The target was a DUF3077 domain-containing protein from Pseudomonas.

Target sequence: MDDQASTVADTLELLHLKQVAIRAALEELSLWVSHRGSVHIHENVMAALAILDIHAEAISSGLERLRA

Starting nanobody, numbered sequentially along the chain: QVQLQESGGGLVQAGGSLRLSCAASGRTTNTASMGWFRKAPGKEREFVAAINLFTDITYYADSVKGRFAFSRDNAKNTVYLQMNSLKPEDTAVYYCVAGRGSLYYGPPDDPNYYWGQGTQVTVSS

Modelled complex:
Amino acid sequence: MDDQASTVADTLELLHLKQVAIRAALEELSLWVSHRGSVHIHENVMAALAILDIHAEAISSGLERLRA
Amino acid sequence: QVQLQESGGGLVQAGGSLRLSCAASGRTTNTASMGWFRKAPGKEREFVAAINLFTDITYYADSVKGRFAFSRDNAKNTVYLQMNSLKPEDTAVYYCVAGRGSLYYGPPDDPNYYWGQGTQVTVSS
């Protein structure tokens, strides 16, 4: 039994959840900015968030393997 | 990938109540919001209610405020919509939605949002 491995997986999950919360907040602000007329800023933010979404899926896959 | 299963729909008389349930499974750690949309015949899908899964702040469409109440069971990855004082105009297919972003600005055309298959709610006069 590996207590260090379990602690690492728990810690990585918390970091992942923080990123998901931040990502959601950024999208909400970006939509608000878009509704006030700055559409190009919104588009640039969403492009960056799409990259984060790809990494979020890979992190989720890794977390599933760590806890298997 | 997140799978959503709705239940609790049905036929009810005006003034009655129903409780909808939506159970989420899969990679739920990638979602930041859950909510409900509805589609009536001849109308576009409309927002009903949603929750921010990190803050537990809930928000409602004006047409349902004071009649519908959103709640959540974290242990079961399940959200509920208590629908009271139902009116014939509440008749619709109700869809559970989960996603990475806000549901407030309408239904997203985005692969990062997951939809259930819908549950029919019919309110008779």
């Amino acid at each position: 039994m590996d207590d260090q491995a379990s602690t690492v997986a728990d810690t990585l999950e918390l970091l992942h959840l923080k990123q998901v919360a931040i990502r959601a907040a950024l999208e909400e602000l970006s939509l608000w900015v878009s509704h006030r007329g700055s559409v190009h800023i919104h588009e640039n933010v969403m492009a960056a968030l799409a990259i984060l979404d790809i990494h979020a899926e890979a992190i989720s896959s890794g977390l599933e393997r760590l806890r298997a | 990938q997140v799978q959503l299963q709705e239940s609790g729909g049905g036929l009810v008389q005006a003034g009655g109540s129903l409780r909808l349930s939506c159970a989420a499974s899969g990679r739920t750690t990638n979602t930041a919001s859950m909510g409900w949309f509805r589609k009536a015949p001849g109308k576009e899908r409309e927002f009903v209610a949603a929750i921010n899964l990190f803050t537990d702040i809930t928000y409602y469409a004006d047409s349902v405020k004071g009649r519908f109440a959103f709640s959540r069971d974290n242990a079961k990855n399940t959200v509920y919509l208590q629908m009271n004082s139902l009116k014939p105009e509440d008749t619709a297919v109700y869809y559970c939605v989960a996603g990475r972003g806000s549901l407030y600005y309408g239904p997203p055309d985005d692969p990062n949002y997951y939809w259930g298959q819908g549950t029919q709610v019919t309110v008779s006069s």

Every structure and binding effect described here was predicted by computation rather than measured.

## Variant 1: S102A and Y105E

The S102A/Y105E variant's affinity was estimated to be close to that of the running best, the starting nanobody, which was retained. In CDR3, A102 gave up serine's packing against target E28. E105 still lay against target L31 and replaced tyrosine's packing on H35 with a hydrogen bond. Binder F54 also lost its packing against target L17.

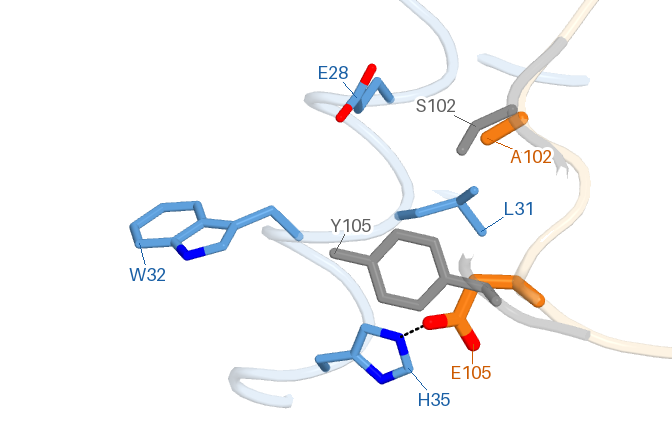
S102A and Y105E near target E28, L31, W32 and H35, with old side chains gray, new ones orange and target residues blue. These views use one predicted model apiece and draw its polar contacts as dashes; some don't hold up in repeat predictions, and the text doesn't count them.

## Variant 2: G101D

The binder bearing G101D was predicted to stick far worse than the running best, and was dropped. Glycine in CDR3 had grazed target R23 and E27, whereas the variant could not be placed reliably. Aspartate may have crowded this spot or been repelled by E27.

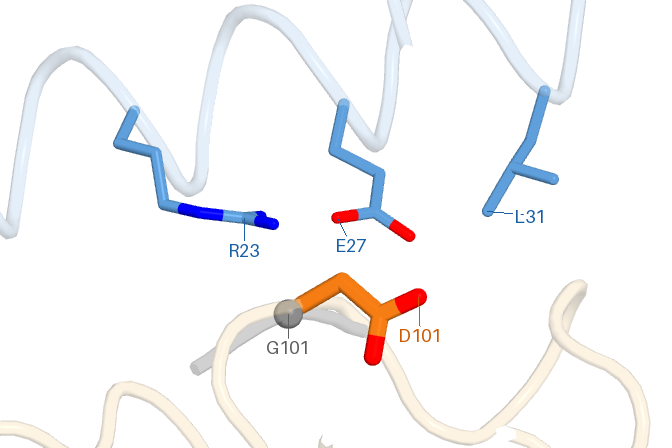
G101D beside target R23, E27 and L31.

## Variant 3: A32N

Introduced into CDR1, A32N gave a severely compromised predicted affinity and was discarded. Alanine had lightly touched target V20 and A24, and no dependable complex emerged with asparagine. A larger, polar group probably suited this nonpolar patch poorly.

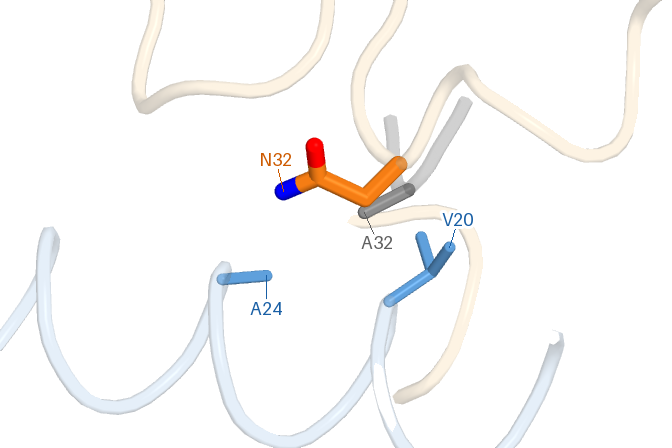
A32N beside target V20 and A24.

## Variant 4: Y105T

The Y105T variant's affinity was estimated to be near that of the running best, which stayed in place. Threonine only brushed target L31 and H35, where tyrosine had rested, so the aromatic ring appeared dispensable.

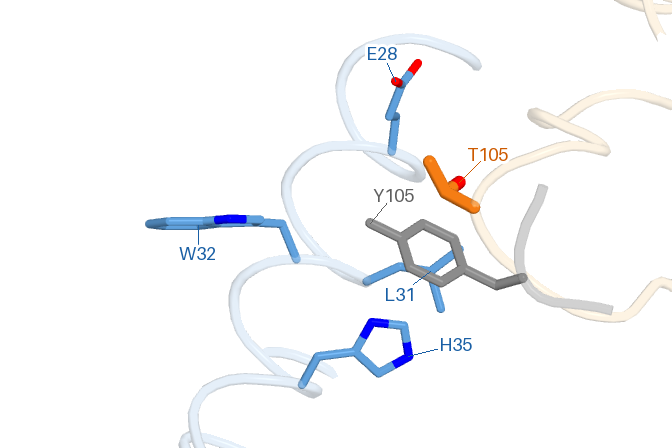
Y105T near target E28, L31, W32 and H35.

## Variant 5: R27K and N30M

The binder bearing R27K and N30M was expected to stick worse than the running best, and was set aside. In CDR1, R27 had formed salt bridges with target E57 and E64, while N30 had hydrogen-bonded to target H16, E57 and S60. The variant's position was uncertain. Lysine kept the charge, but methionine could not reproduce the amide's bonds, making it the likelier cause.

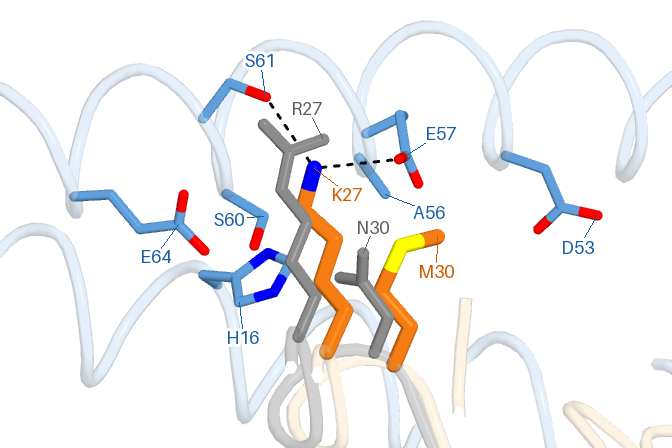
R27K and N30M near target H16, E57, S60 and E64.

## Variant 6: S102M and Y105N

Introduced together, S102M and Y105N gave an improved predicted affinity, and this variant became the running best. M102 skimmed target A24 and E28, while N105 kept the packing against L31 but not H35. Binder Y104 gained a hydrogen bond to target E28, and binder Y113 lost its bond to target E27. The loop may have settled more favorably, but neither swap could be credited alone.

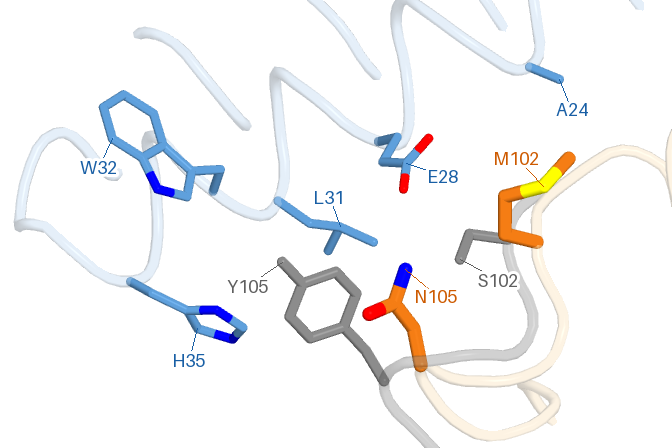
S102M and Y105N near target A24, E28, L31 and H35.

## Variant 7: T29W and N30T

The T29W/N30T variant's affinity was estimated to be far lower than that of the running best, and no credible complex was obtained. Tryptophan added bulk where T29 had met target L17, and threonine removed the amide that bonded to target H16, E57 and S60. Either could have been responsible, and neither was kept.

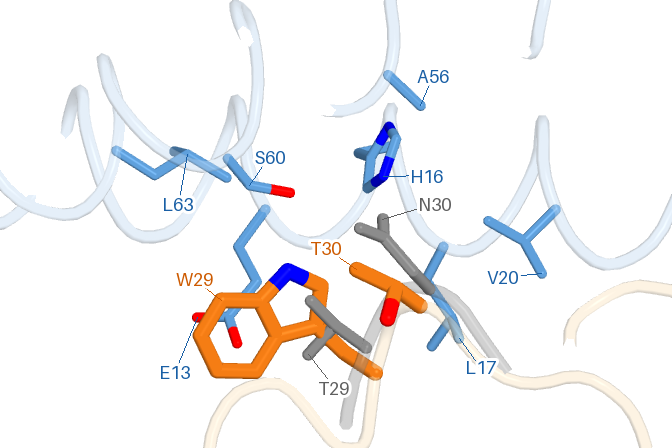
T29W and N30T near target H16, L17, V20 and S60.

## Variant 8: R27H and T29G

The binder bearing R27H and T29G was predicted to stick about as well as the running best, which it did not replace. Binder H27 made hydrogen bonds to target E57 and E64 in place of salt bridges, and G29 gave up packing against target L17. New contacts, from the binder's Q1 backbone to target E57 and from N30 to target A56, may have compensated.

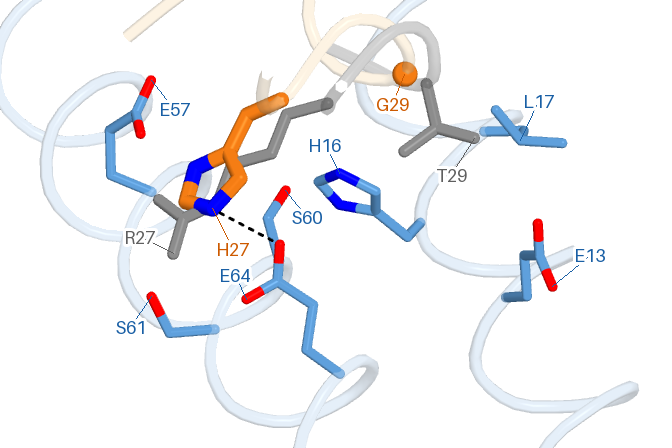
R27H and T29G near target H16, L17, E57 and E64.

## Variant 9: T29L and R100T

Introduced together, T29L and R100T gave a compromised predicted affinity and were rejected. L29 reached target E13 as well as L17, and binder Y113 regained its bond to target E27. In CDR3, however, T100 kept only the packing against target R23. Losing arginine's salt bridges to target D53 and E57 plausibly outweighed the gains.

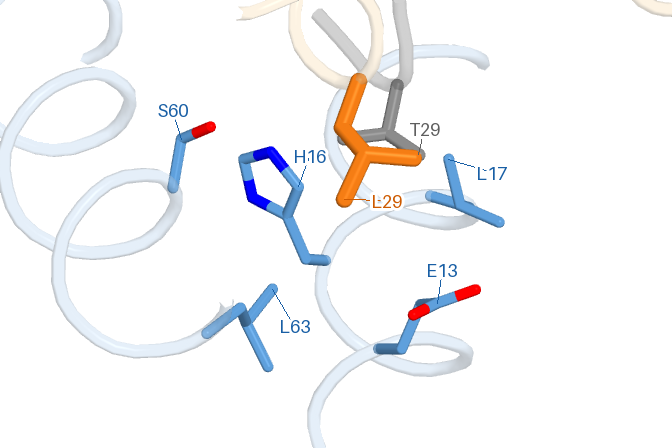
T29L beside target E13, H16 and L17.

## Variant 10: R27K and Y113S

The R27K/Y113S variant's affinity was estimated to be close to that of the running best, which was retained. K27 kept the salt bridge to target E57, lost that to E64 and hydrogen-bonded to S61. In CDR3, S113 gave up only a faint contact with target E27. The tolerance of lysine here pointed further toward N30M as the problem in variant 5.

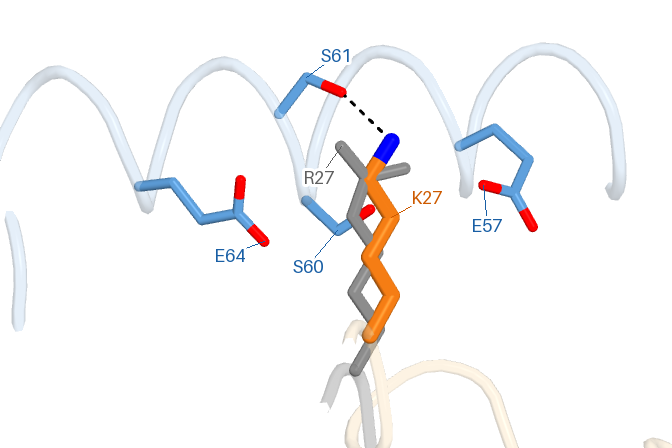
R27K beside target E57, S60, S61 and E64.

## Variant 11: N30Y and Y104M

The binder bearing N30Y and Y104M was predicted to stick far worse than the running best, and was dropped. It had no trustworthy placement. Tyrosine replaced the compact amide bonded to target H16, E57 and S60, while methionine removed the hydroxyl bonded to target E28. Both losses may have mattered.

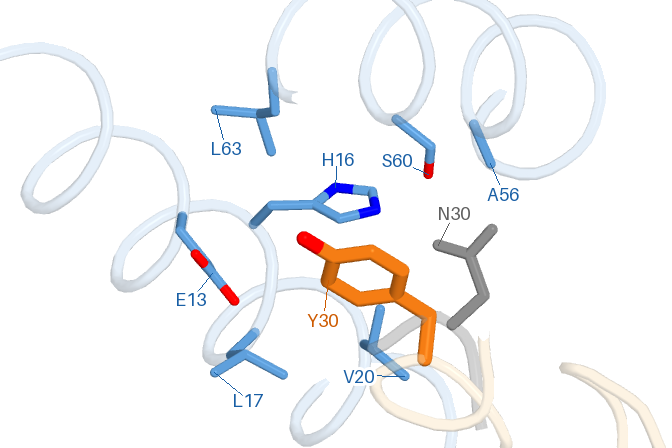
N30Y near target H16, V20, A56 and S60.

## Variant 12: Y104W and N112Q

Introduced into CDR3, Y104W and N112Q gave a conserved predicted affinity, leaving the running best unchanged. W104 lay against target E28 instead of hydrogen-bonding to it, suggesting that an aromatic face could substitute. Q112 lost asparagine's marginal contact with target R23 and D53.

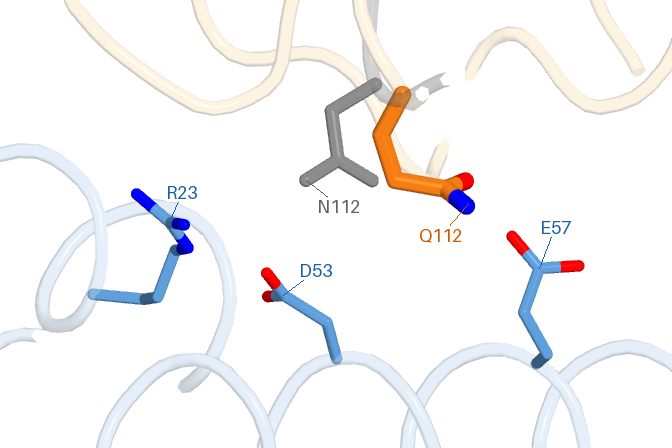
N112Q near target R23, D53 and E57.

## Variant 13: N30S

The N30S variant's affinity was estimated to be lower than that of the running best, so asparagine stayed. Serine preserved the hydrogen bonds to target H16 and S60 but lost the one to E57. This lone swap suggested that asparagine's extra reach mattered.

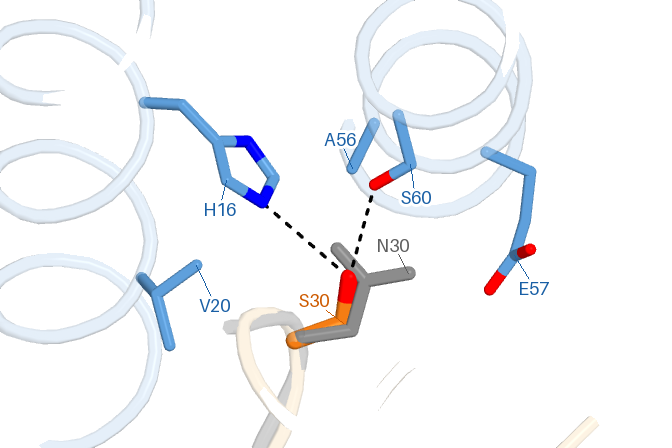
N30S beside target H16, E57 and S60.

## Variant 14: Y59H and D110N

The binder bearing Y59H and D110N was predicted to stick better than the running best, and succeeded it. Neither position, in CDR2 and CDR3 respectively, touched the target consistently before or after, so contacts did not explain the gain. Removing a negative charge might have helped against this acidic surface.

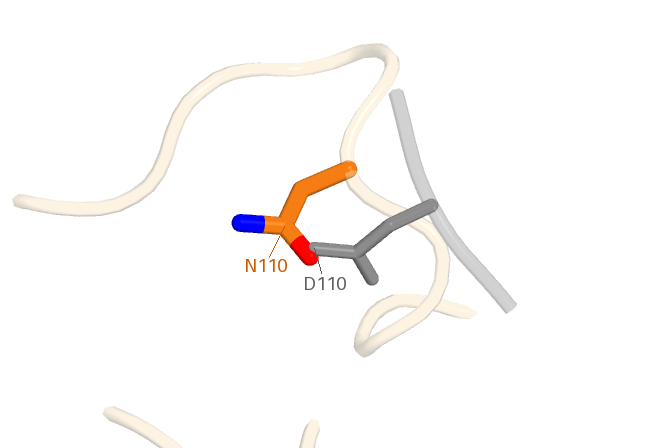
D110N, with no target residue close enough to be drawn.

## Variant 15: D56G

Introduced into CDR2, D56G gave an improved predicted affinity and was carried forward. Neither aspartate nor glycine made lasting contact with the target. Elsewhere, binder M102 settled against target E28, and binder N105 hydrogen-bonded to that residue's backbone. The effect was apparently indirect, perhaps through loop flexibility or reduced negative charge.

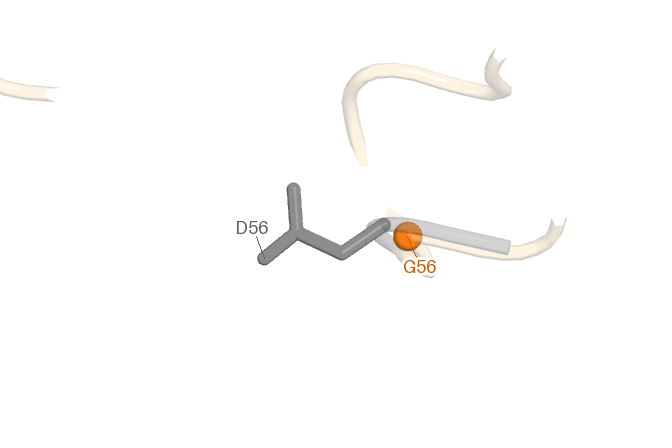
D56G, with no target residue near enough to be shown.

## Variant 16: R27Y and M102Y

The R27Y/M102Y variant's affinity was estimated to be far lower than that of the running best, and it was discarded. Y27 lay against target S60, S61 and E64 without arginine's salt bridges, and Y102 lay against target A24 and E28. Binder N30 lost its bond to target E57, and binder N105 lost its hold on target E28 and L31. The bulky rings probably disturbed neighboring polar contacts, though their separate effects were unresolved.

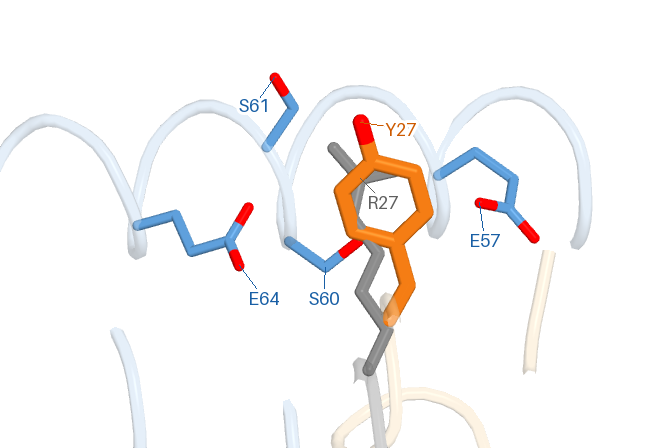
R27Y beside target E57, S60, S61 and E64.

## Variant 17: T29V and Y114R

The binder bearing T29V and Y114R was expected to stick better than the running best, and took its place. V29 kept the backbone hydrogen bond to target H16 and shifted its packing from L17 to H16. Binder R27 gained a bond to target S60, and N30 nestled against target A56. In CDR3, Y114 had grazed target E57, while R114 made no persistent contact. Closer CDR1 packing or added positive charge could have accounted for the gain.

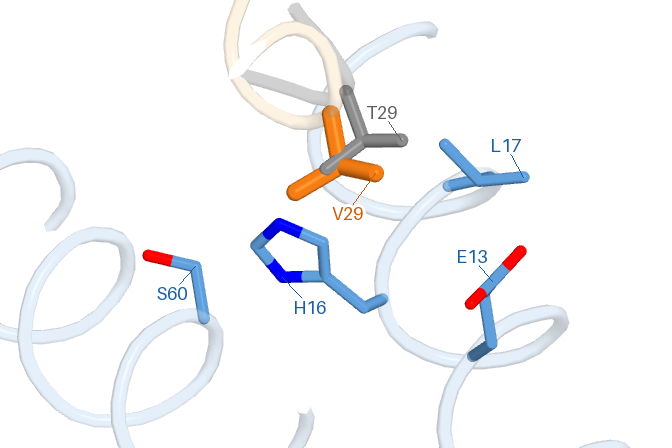
T29V beside target E13, H16, L17 and S60.

## Variant 18: N30S and Y104R

Introduced together, N30S and Y104R gave a severely compromised predicted affinity and were not kept. The complex could not be modelled reliably. N30S had already been unfavorable alone, and arginine, although opposite in charge to target E28, may have been a poor substitute for the ring that had lain against it and hydrogen-bonded to it.

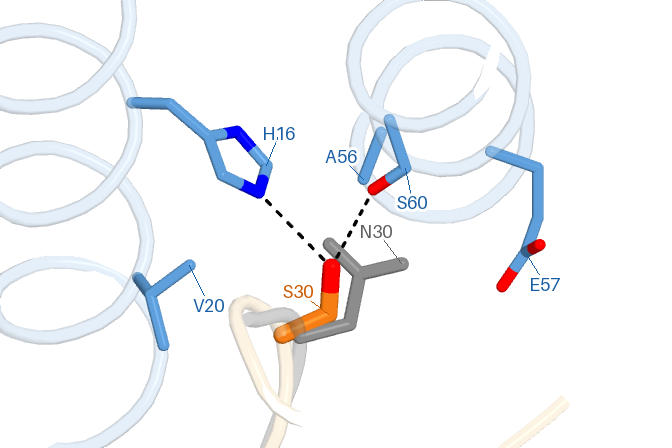
N30S near target H16, A56, E57 and S60.

## What the predictions favored

The best design overall was variant 17, carrying T29V, D56G, Y59H, S102M, Y105N, D110N and Y114R. Its interface was modelled with confidence, and its predicted binding was far better than that of the starting nanobody.

Final sequence: QVQLQESGGGLVQAGGSLRLSCAASGRTVNTASMGWFRKAPGKEREFVAAINLFTGITHYADSVKGRFAFSRDNAKNTVYLQMNSLKPEDTAVYYCVAGRGMLYNGPPDNPNYRWGQGTQVTVSS

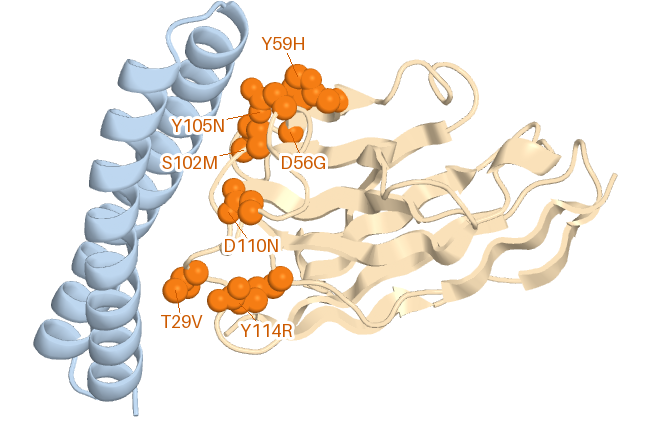
The final complex, with the target pale blue, the binder pale orange and side chains that differ from the start as orange spheres.

The predictions favored polar partners for the target's acidic residues. Binder N30 bonded to target H16, E57 and S60, and every variant replacing it fared worse. Binder R100 paired with target D53 and E57, and R27 with E57 and E64, although lysine or histidine was tolerated at 27 in paired swaps.

Nonpolar contact came from binder V29 against target H16 and from F54, never varied, against target L17, V20 and A21. Around target E28 and L31, the favored binder residues were methionine at 102, an aromatic at 104 and asparagine at the permissive position 105. In the final model, binder N110 also hydrogen-bonded to target E27.

The predictions argued for keeping binder G101 and A32 small, for avoiding the loss of N30 or R100 and, less certainly, for avoiding bulky rings such as tyrosine at 27 or 102 and tryptophan at 29. They also leaned toward less negative charge on the binder's loops around the interface.